The starting design was a 92-residue helical minibinder directed against a DUF6508 domain-containing protein from Bacillota.

Target: MLEDLGDLKGNYADYMTTEPINCNEELQRVANADYELFTTLLTAILRENHFSNGSFEHRQRAGQVDEILKRMVAELNK

Starting design: SNRLMRIARKFLRRLRRAGKNKREQARVIRDLILDGEDELEREIAEDEADPNMPESVKRSRAAAQLDKLESLRAILRENPVLINPALLPAAQ

Predicted complex (target, then binder):
């Protein structure tokens, strides 16, 4: 199952700051993230969805994916 | 939904391939926004065609979907580098 996510960053867990991984807390890092962290955080919420069905859609509806998008656009303009 | 997950996985793959190339990052982000707009429009049409969804639920869902659609359109409108990536520095 996890191997079917071959487009995901395989070592993303090494970059997390919570144990066990808490995506709610990790997503607070979006405000100051660089490009590498954005890809890591996106990987984390996609992996979360494998273990908690529907969680990615819940975060999208809550605006958390949109916040990542807006931050990435802001980084392009720098 | 399976469509949302496929869009997100495609985006992440392309974003990682773009690396530090800002023009490619801009193209990938633009394409994600356009895919997101298409998905929202499809969802509105599917809801409208659903004979089993109460009319009040259709209206509430459509209002939220239209708000998100306008938000995506605003990002494109406010960030010309997404439409014309040549405005960004060439790849280093």

The binder's first helix laid Met5, Phe11, Leu12 and Leu15 against a largely nonpolar target surface that included Tyr35, Leu42, Leu46 and Met72, while binder Arg13 formed a salt bridge with target Asp7. The other two helices and the tail met the target's C-terminal helix. All structures and outcomes described here were computed, and none has been tested in the laboratory. Mutations always refer to the binder.

## Candidate 1

Leu12Lys/Lys58Arg/Asn79Phe changed three positions. Leu12 had rested against target Leu8, Thr39, Leu42 and Thr43, Asn79 had touched target Val73 and hydrogen-bonded to Asn77, and Lys58 had no lasting contact. Predicted binding was far weaker, and no reliable pose emerged. Burying a charge at position 12 was a plausible cause, although the mutations were not separated.

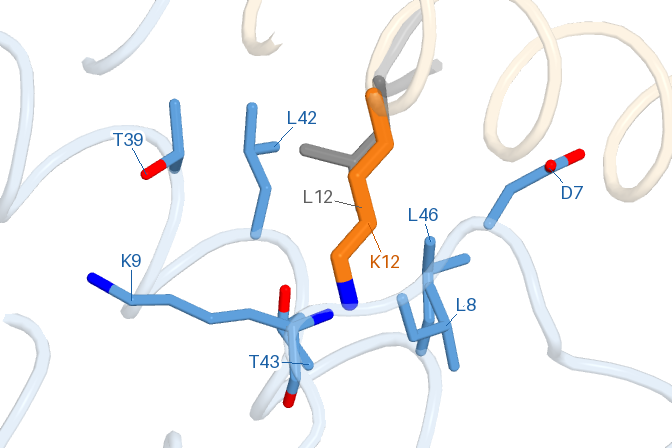
Leu12Lys overlaid on the earlier design's pose near target Leu8, Thr39, Leu42 and Thr43, with the old side chain gray, the new one orange and target residues blue. Throughout, dashed lines are the polar contacts of just the one model drawn; only those that persist from model to model count as bonds in the text.

## Candidate 2

Arg16Gln shortened a side chain that had hydrogen-bonded to the target backbone at Asp7 and Leu8 and touched Lys9 and Thr39. The mutation was predicted to be tolerated, without gain. Glutamine kept only the Thr39 contact, suggesting that those hydrogen bonds contributed little.

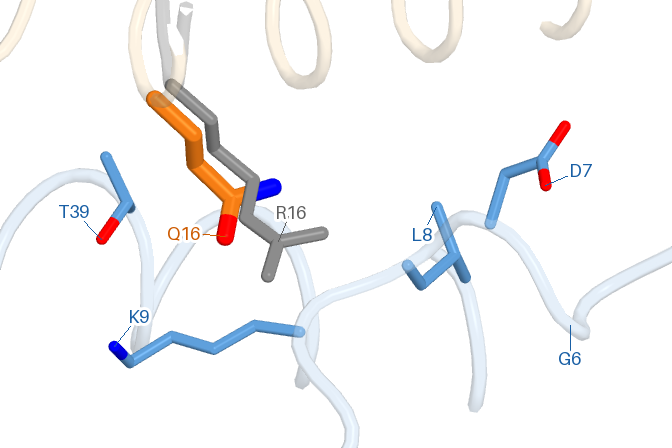
Arg16Gln beside target Asp7, Leu8, Lys9 and Thr39.

## Candidate 3

In Leu4Ala/Leu15Phe/Lys68Leu, the original residues had met target Glu57 (position 4), Tyr35, Thr39 and Met72 (position 15), and Gln60 and Asp66 (position 68). The combination was predicted to destabilize the complex. Ala4 only grazed target Phe56, and Phe15 kept its neighbors but lost a backbone hydrogen bond to Tyr35. Leu68 could form neither lysine's hydrogen bond to the Gln60 backbone nor its salt bridge with Asp66, which may have contributed.

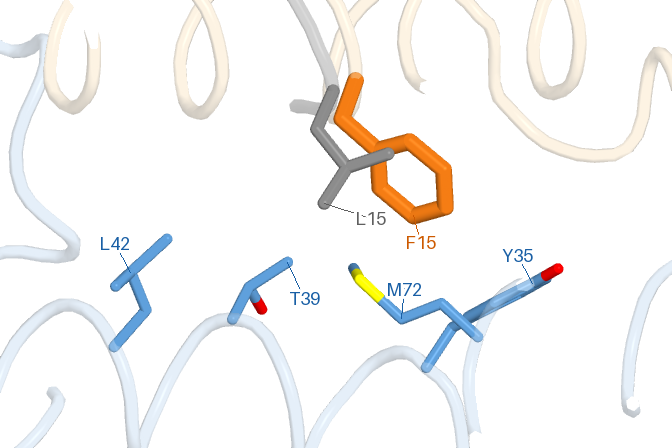
Leu15Phe among target Tyr35, Thr39, Leu42 and Met72.

## Candidate 4

Phe11Asn/Leu76Arg/Pro89Ala replaced one residue that had touched target Leu42 and Met72 and two with no steady contact. This candidate was expected to be a weaker binder. None of the new residues engaged the target consistently, so lost aromatic packing at position 11 was the likeliest explanation.

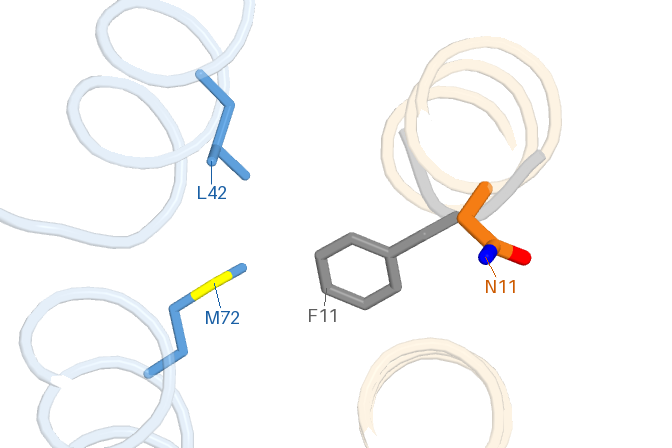
Phe11Asn near target Leu42 and Met72.

## Candidate 5

Leu82Phe enlarged a tail residue that had leaned on target Val73. The change was predicted to be advantageous, and this became the best design so far. The ring reached target Leu76 as well as Val73, probably covering more of that nonpolar patch.

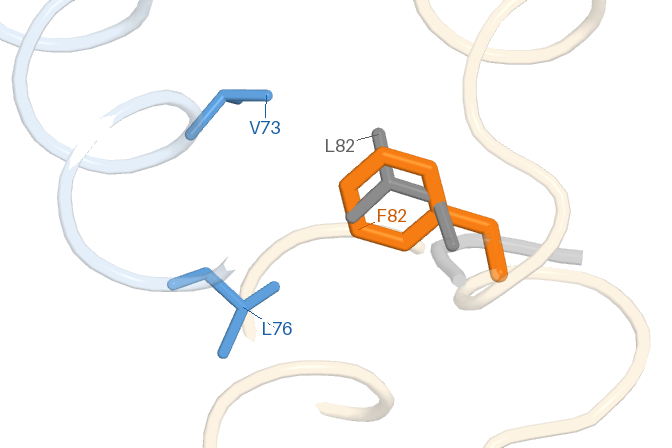
Leu82Phe beside target Val73 and Leu76.

## Candidate 6

Asn2Ile/Leu12Lys/Lys22Arg was built on the Phe82 design. Asn2 had no regular partner, Leu12 had touched target Thr39 and Leu42, and Lys22 had hydrogen-bonded to the target backbone at Leu76 and Lys78. The set was predicted to be severely damaging. Again no dependable pose was found, and the mutation shared with candidate 1 cast further suspicion on lysine at position 12.

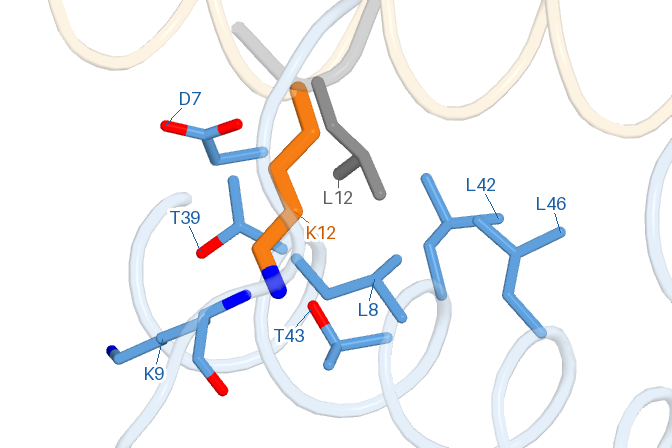
Leu12Lys superimposed on the earlier design's pose, near target Leu8, Thr39, Leu42 and Leu46.

## Candidate 7

Gln25Phe put a ring where glutamine had lain against target Tyr35. Predicted binding was much weaker. Phe25 touched target Tyr35, Met72 and Leu76, but binder Leu15 and Ile29 both lost their packing against Tyr35. The bulky ring may have crowded out its neighbors.

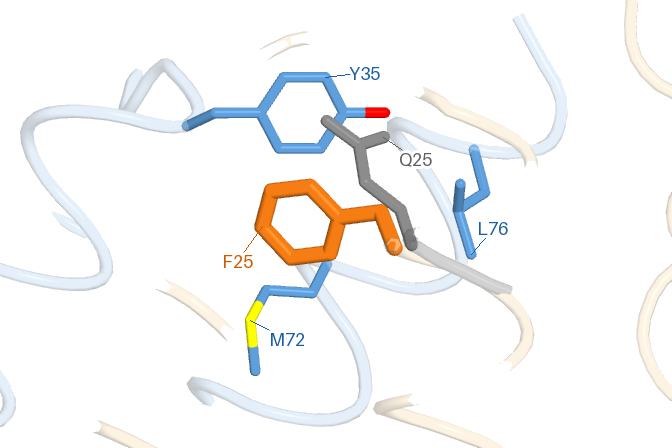
Gln25Phe among target Tyr35, Met72 and Leu76.

## Candidate 8

Leu32Phe/Lys68Gln/Phe82Leu included a return to leucine in the tail. Leu32 had only brushed target Leu69, Lys68 had bonded to target Gln60 and Asp66, and Phe82 had covered target Val73 and Leu76. Together the mutations were predicted to stabilize the complex, and all three were carried forward.

Phe32 packed against target Val65 and Leu69, Gln68 touched Gln60 and hydrogen-bonded to Asp66, and Leu82 retained only Val73. Fuller nonpolar packing with a preserved polar link could explain the gain, but no single mutation could be credited.

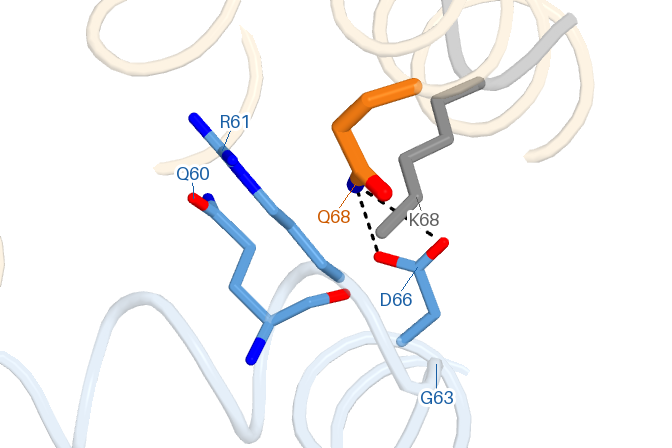
Lys68Gln near target Gln60, Arg61 and Asp66.

## Candidate 9

Arg9Glu/Ile75Val/Val81Ile followed. Arg9 had grazed target Asp4 and Leu46, Ile75 had packed against target Asp66, Leu69 and Lys70, and Val81 had skimmed target Val73 and Asn77. The result was expected to be a weaker binder. Glu9 met target Leu5 and Ile81 met Leu76 and Asn77, but Val75 kept only Lys70. Reduced packing there, or a negative charge near the target's acidic N-terminus, may have been responsible.

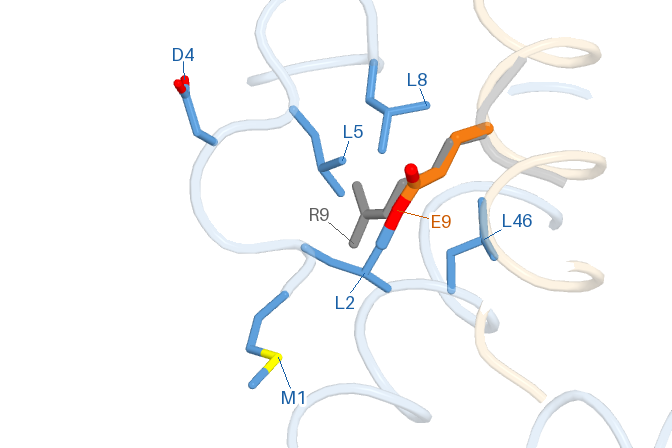
Arg9Glu near target Asp4, Leu5, Leu8 and Leu46.

## Candidate 10

Gly19Ser added a side chain in the loop after the first helix, where glycine had scarcely reached target Tyr35. Predicted binding was stronger, making this the best design so far. Serine settled against Tyr35, and binder Arg16 gained contact with target Thr39. The small side chain probably filled a gap at the interface edge.

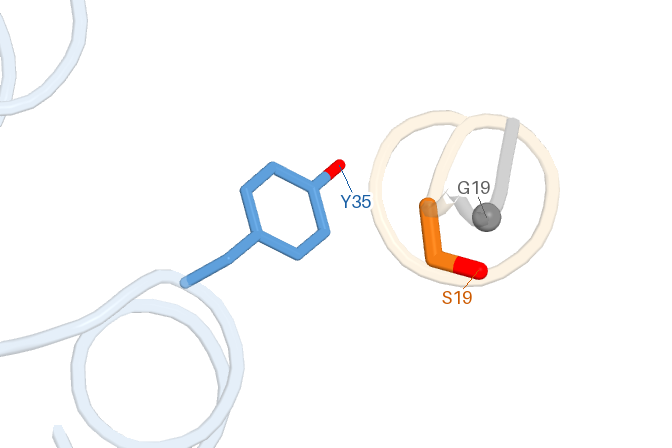
Gly19Ser next to target Tyr35.

## Candidate 11

Leu4His altered a residue that had rested on target Phe56 and Glu57. It was predicted to be neutral and was not kept. Histidine only brushed target Phe56 and Gln60, implying that close packing here was dispensable.

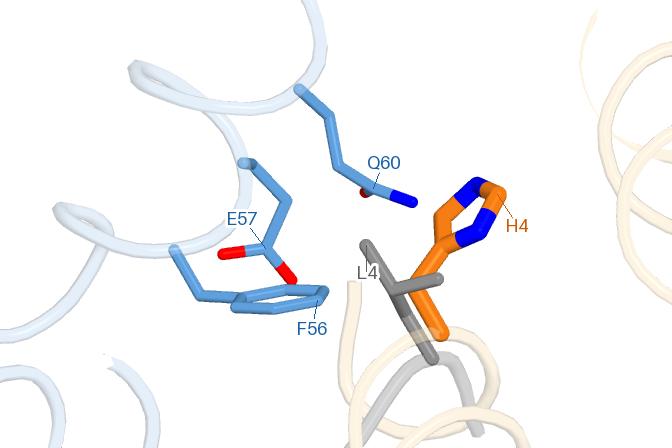
Leu4His near target Phe56, Glu57 and Gln60.

## Candidate 12

Lys22Arg exchanged basic residues where lysine had touched target Leu76 and hydrogen-bonded to the Lys78 backbone. Predicted binding was essentially unchanged. Arginine kept both contacts and added a hydrogen bond to the Leu76 backbone. Either residue apparently suited the target's C-terminus, making this mutation an unlikely culprit in candidate 6.

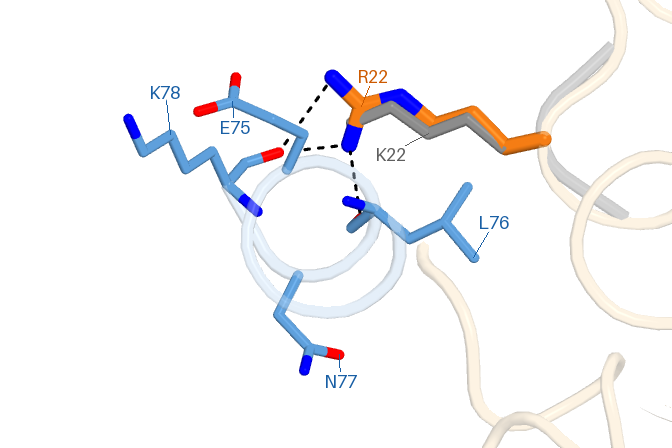
Lys22Arg beside target Leu76, Asn77 and Lys78.

## Candidate 13

Phe11Ser removed the ring that had packed against target Leu42 and Leu69. This was predicted to destabilize the complex greatly. Serine made no steady contact, and binder Ile33 and Ile75 also lost target Leu69. Together with candidate 4, this suggested that Phe11 anchored a hydrophobic cluster that small polar residues could not sustain.

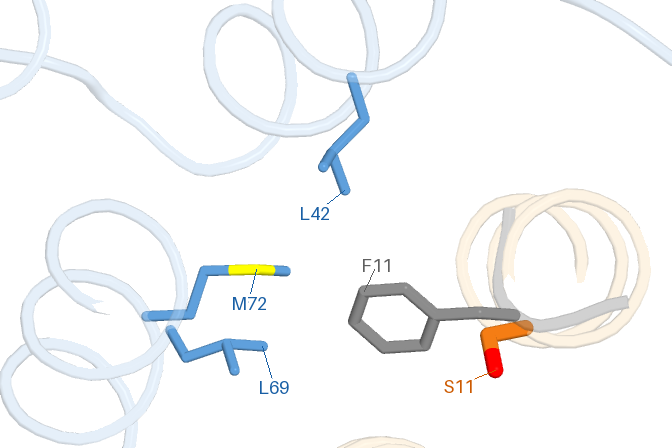
Phe11Ser near target Leu42, Leu69 and Met72.

## Candidate 14

Leu12Met changed the residue nestled among target Leu8, Thr39, Leu42, Thr43 and Leu46. The substitution was predicted to be tolerated but brought no advantage. Methionine retained the first three contacts. Compared with the lysine candidates, this suggested that the pocket accepted another shape provided it stayed nonpolar.

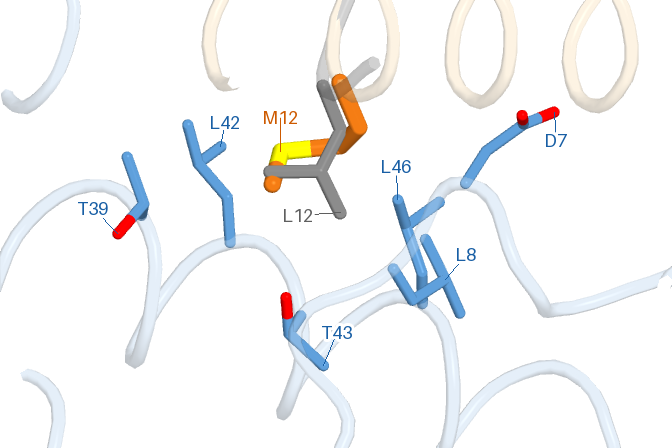
Leu12Met among target Leu8, Thr39, Leu42, Thr43 and Leu46.

## Candidate 15

Gln68Phe/Ile75Leu/Leu88Phe replaced residues that had met target Gln60 and Asp66 (position 68), Asp66, Leu69 and Lys70 (position 75), and Leu76 (position 88). The candidate was expected to be a far weaker binder. Phe68 touched target Gln60, Val65 and Asp66, Leu75 traded Asp66 for Val73, and Phe88 stayed on Leu76. The hydrogen bond to Asp66 vanished, and binder Phe32 lost target Val65. As in candidate 3, a nonpolar residue at position 68 may have been a poor partner for the carboxylate.

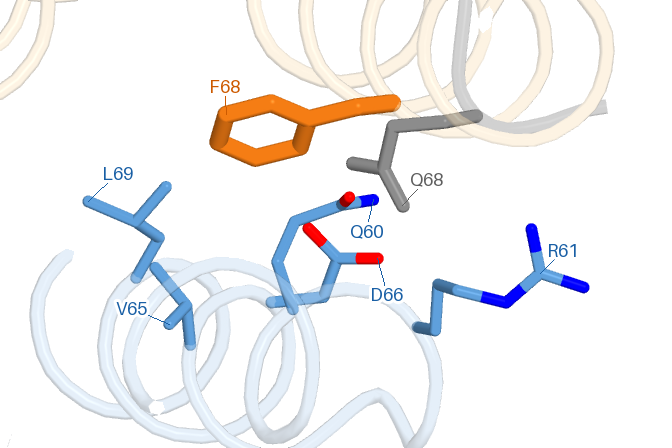
Gln68Phe near target Gln60, Val65 and Asp66.

## Candidate 16

Leu4Ala, now alone, trimmed the side chain lying on target Phe56 and Glu57. Predicted binding stayed about the same. Alanine touched only Glu57, so the loss in candidate 3 more likely arose from the other mutations.

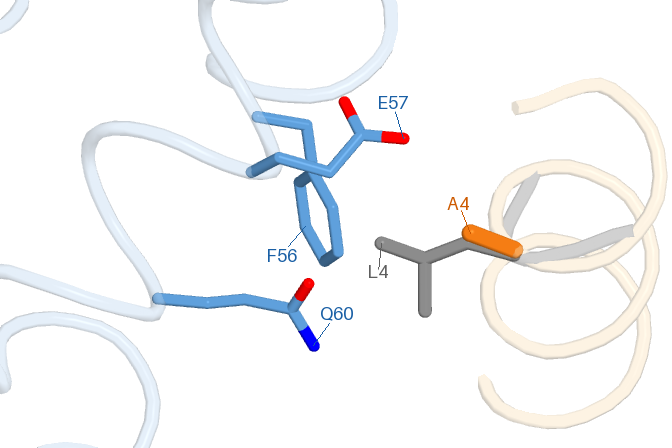
Leu4Ala near target Phe56, Glu57 and Gln60.

## Candidate 17

In Ala8Ile/Leu15Val/Ile29Gln, the original residues had contacted target Phe56 (position 8), Tyr35 and Met72 (position 15), and Val73 (position 29). The trio was predicted to be damaging. Ile8 added target Leu46, and Gln29 hydrogen-bonded to Tyr35 and the Met72 backbone. However, Val15 lost Met72 and its backbone bond to Tyr35, while binder Phe11 shifted from target Leu42 and Leu69 to Met72. Disturbance of this anchor perhaps outweighed the new bonds.

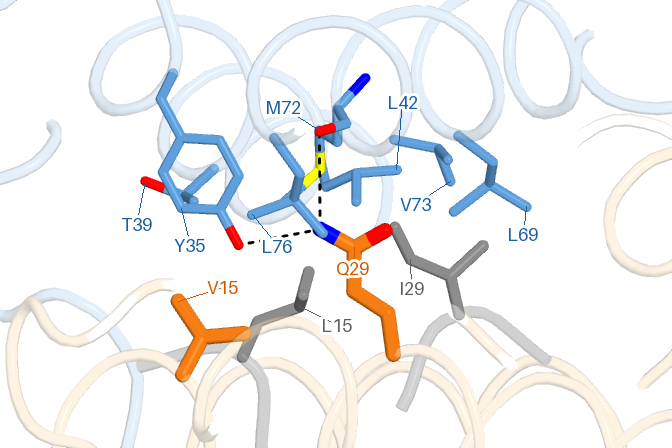
Ile29Gln and Leu15Val among target Tyr35, Met72, Val73 and Leu76.

## Candidate 18

Leu4Ser/Leu15Tyr/Arg16Tyr altered the first helix. Leu4 had touched target Phe56 and Glu57, Leu15 had met target Tyr35 and Met72, and Arg16 had reached target Leu8, Lys9 and Thr39. The set was predicted to be tolerated, with no net change. Ser4 kept Glu57, Tyr15 added target Phe38 and Thr39, and Tyr16 exchanged the hydrogen bond to Leu8 for a backbone bond to Tyr35. These gains may have been offset as binder Ser19 lost Tyr35 and binder Leu12 lost Thr39.

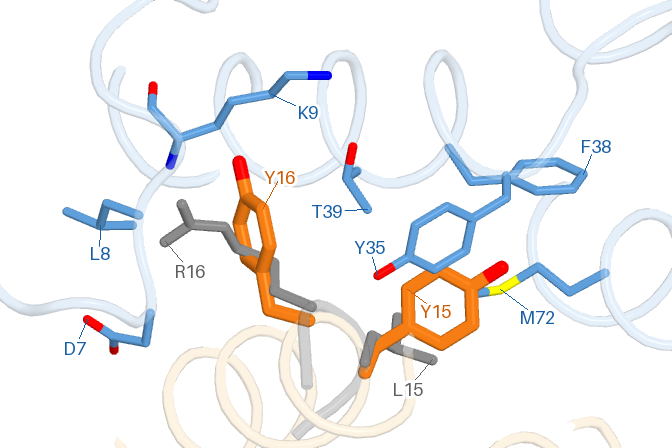
Arg16Tyr and Leu15Tyr near target Lys9, Tyr35, Phe38, Thr39 and Met72.

## The final design

Candidate 10 was the best overall, differing from the start by Gly19Ser/Leu32Phe/Lys68Gln. It was expected to be a far stronger binder than the starting design, and its interface was predicted with confidence.

Final design: SNRLMRIARKFLRRLRRASKNKREQARVIRDFILDGEDELEREIAEDEADPNMPESVKRSRAAAQLDQLESLRAILRENPVLINPALLPAAQ

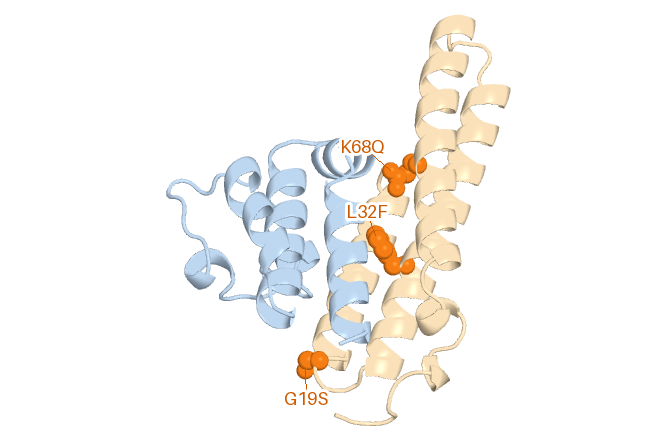
The final complex, with the target pale blue, the binder pale orange and side chains that differ from the start as orange spheres.

## What the target wants

The predictions favored a hydrophobic core, with a large ring at binder position 11 against target Leu42 and Leu69 and leucine or methionine in the pocket at position 12. Around it, they favored serine at 19 beside target Tyr35 and, as part of one combination, phenylalanine at 32 over target Val65 and Leu69 with glutamine at 68 bonded to target Asp66. Phenylalanine at 82 helped on its own, although the final design did without it. Binder positions 4, 16 and 22 accepted the alternatives tried, and position 15 accommodated tyrosine in one combination.

The clearest things to avoid were a small polar residue at 11 and phenylalanine at 25. Lysine at 12 and nonpolar residues at 68 were also disfavored, though only ever tested alongside other mutations. Added contacts did not reliably improve predicted binding, particularly when they displaced existing packing.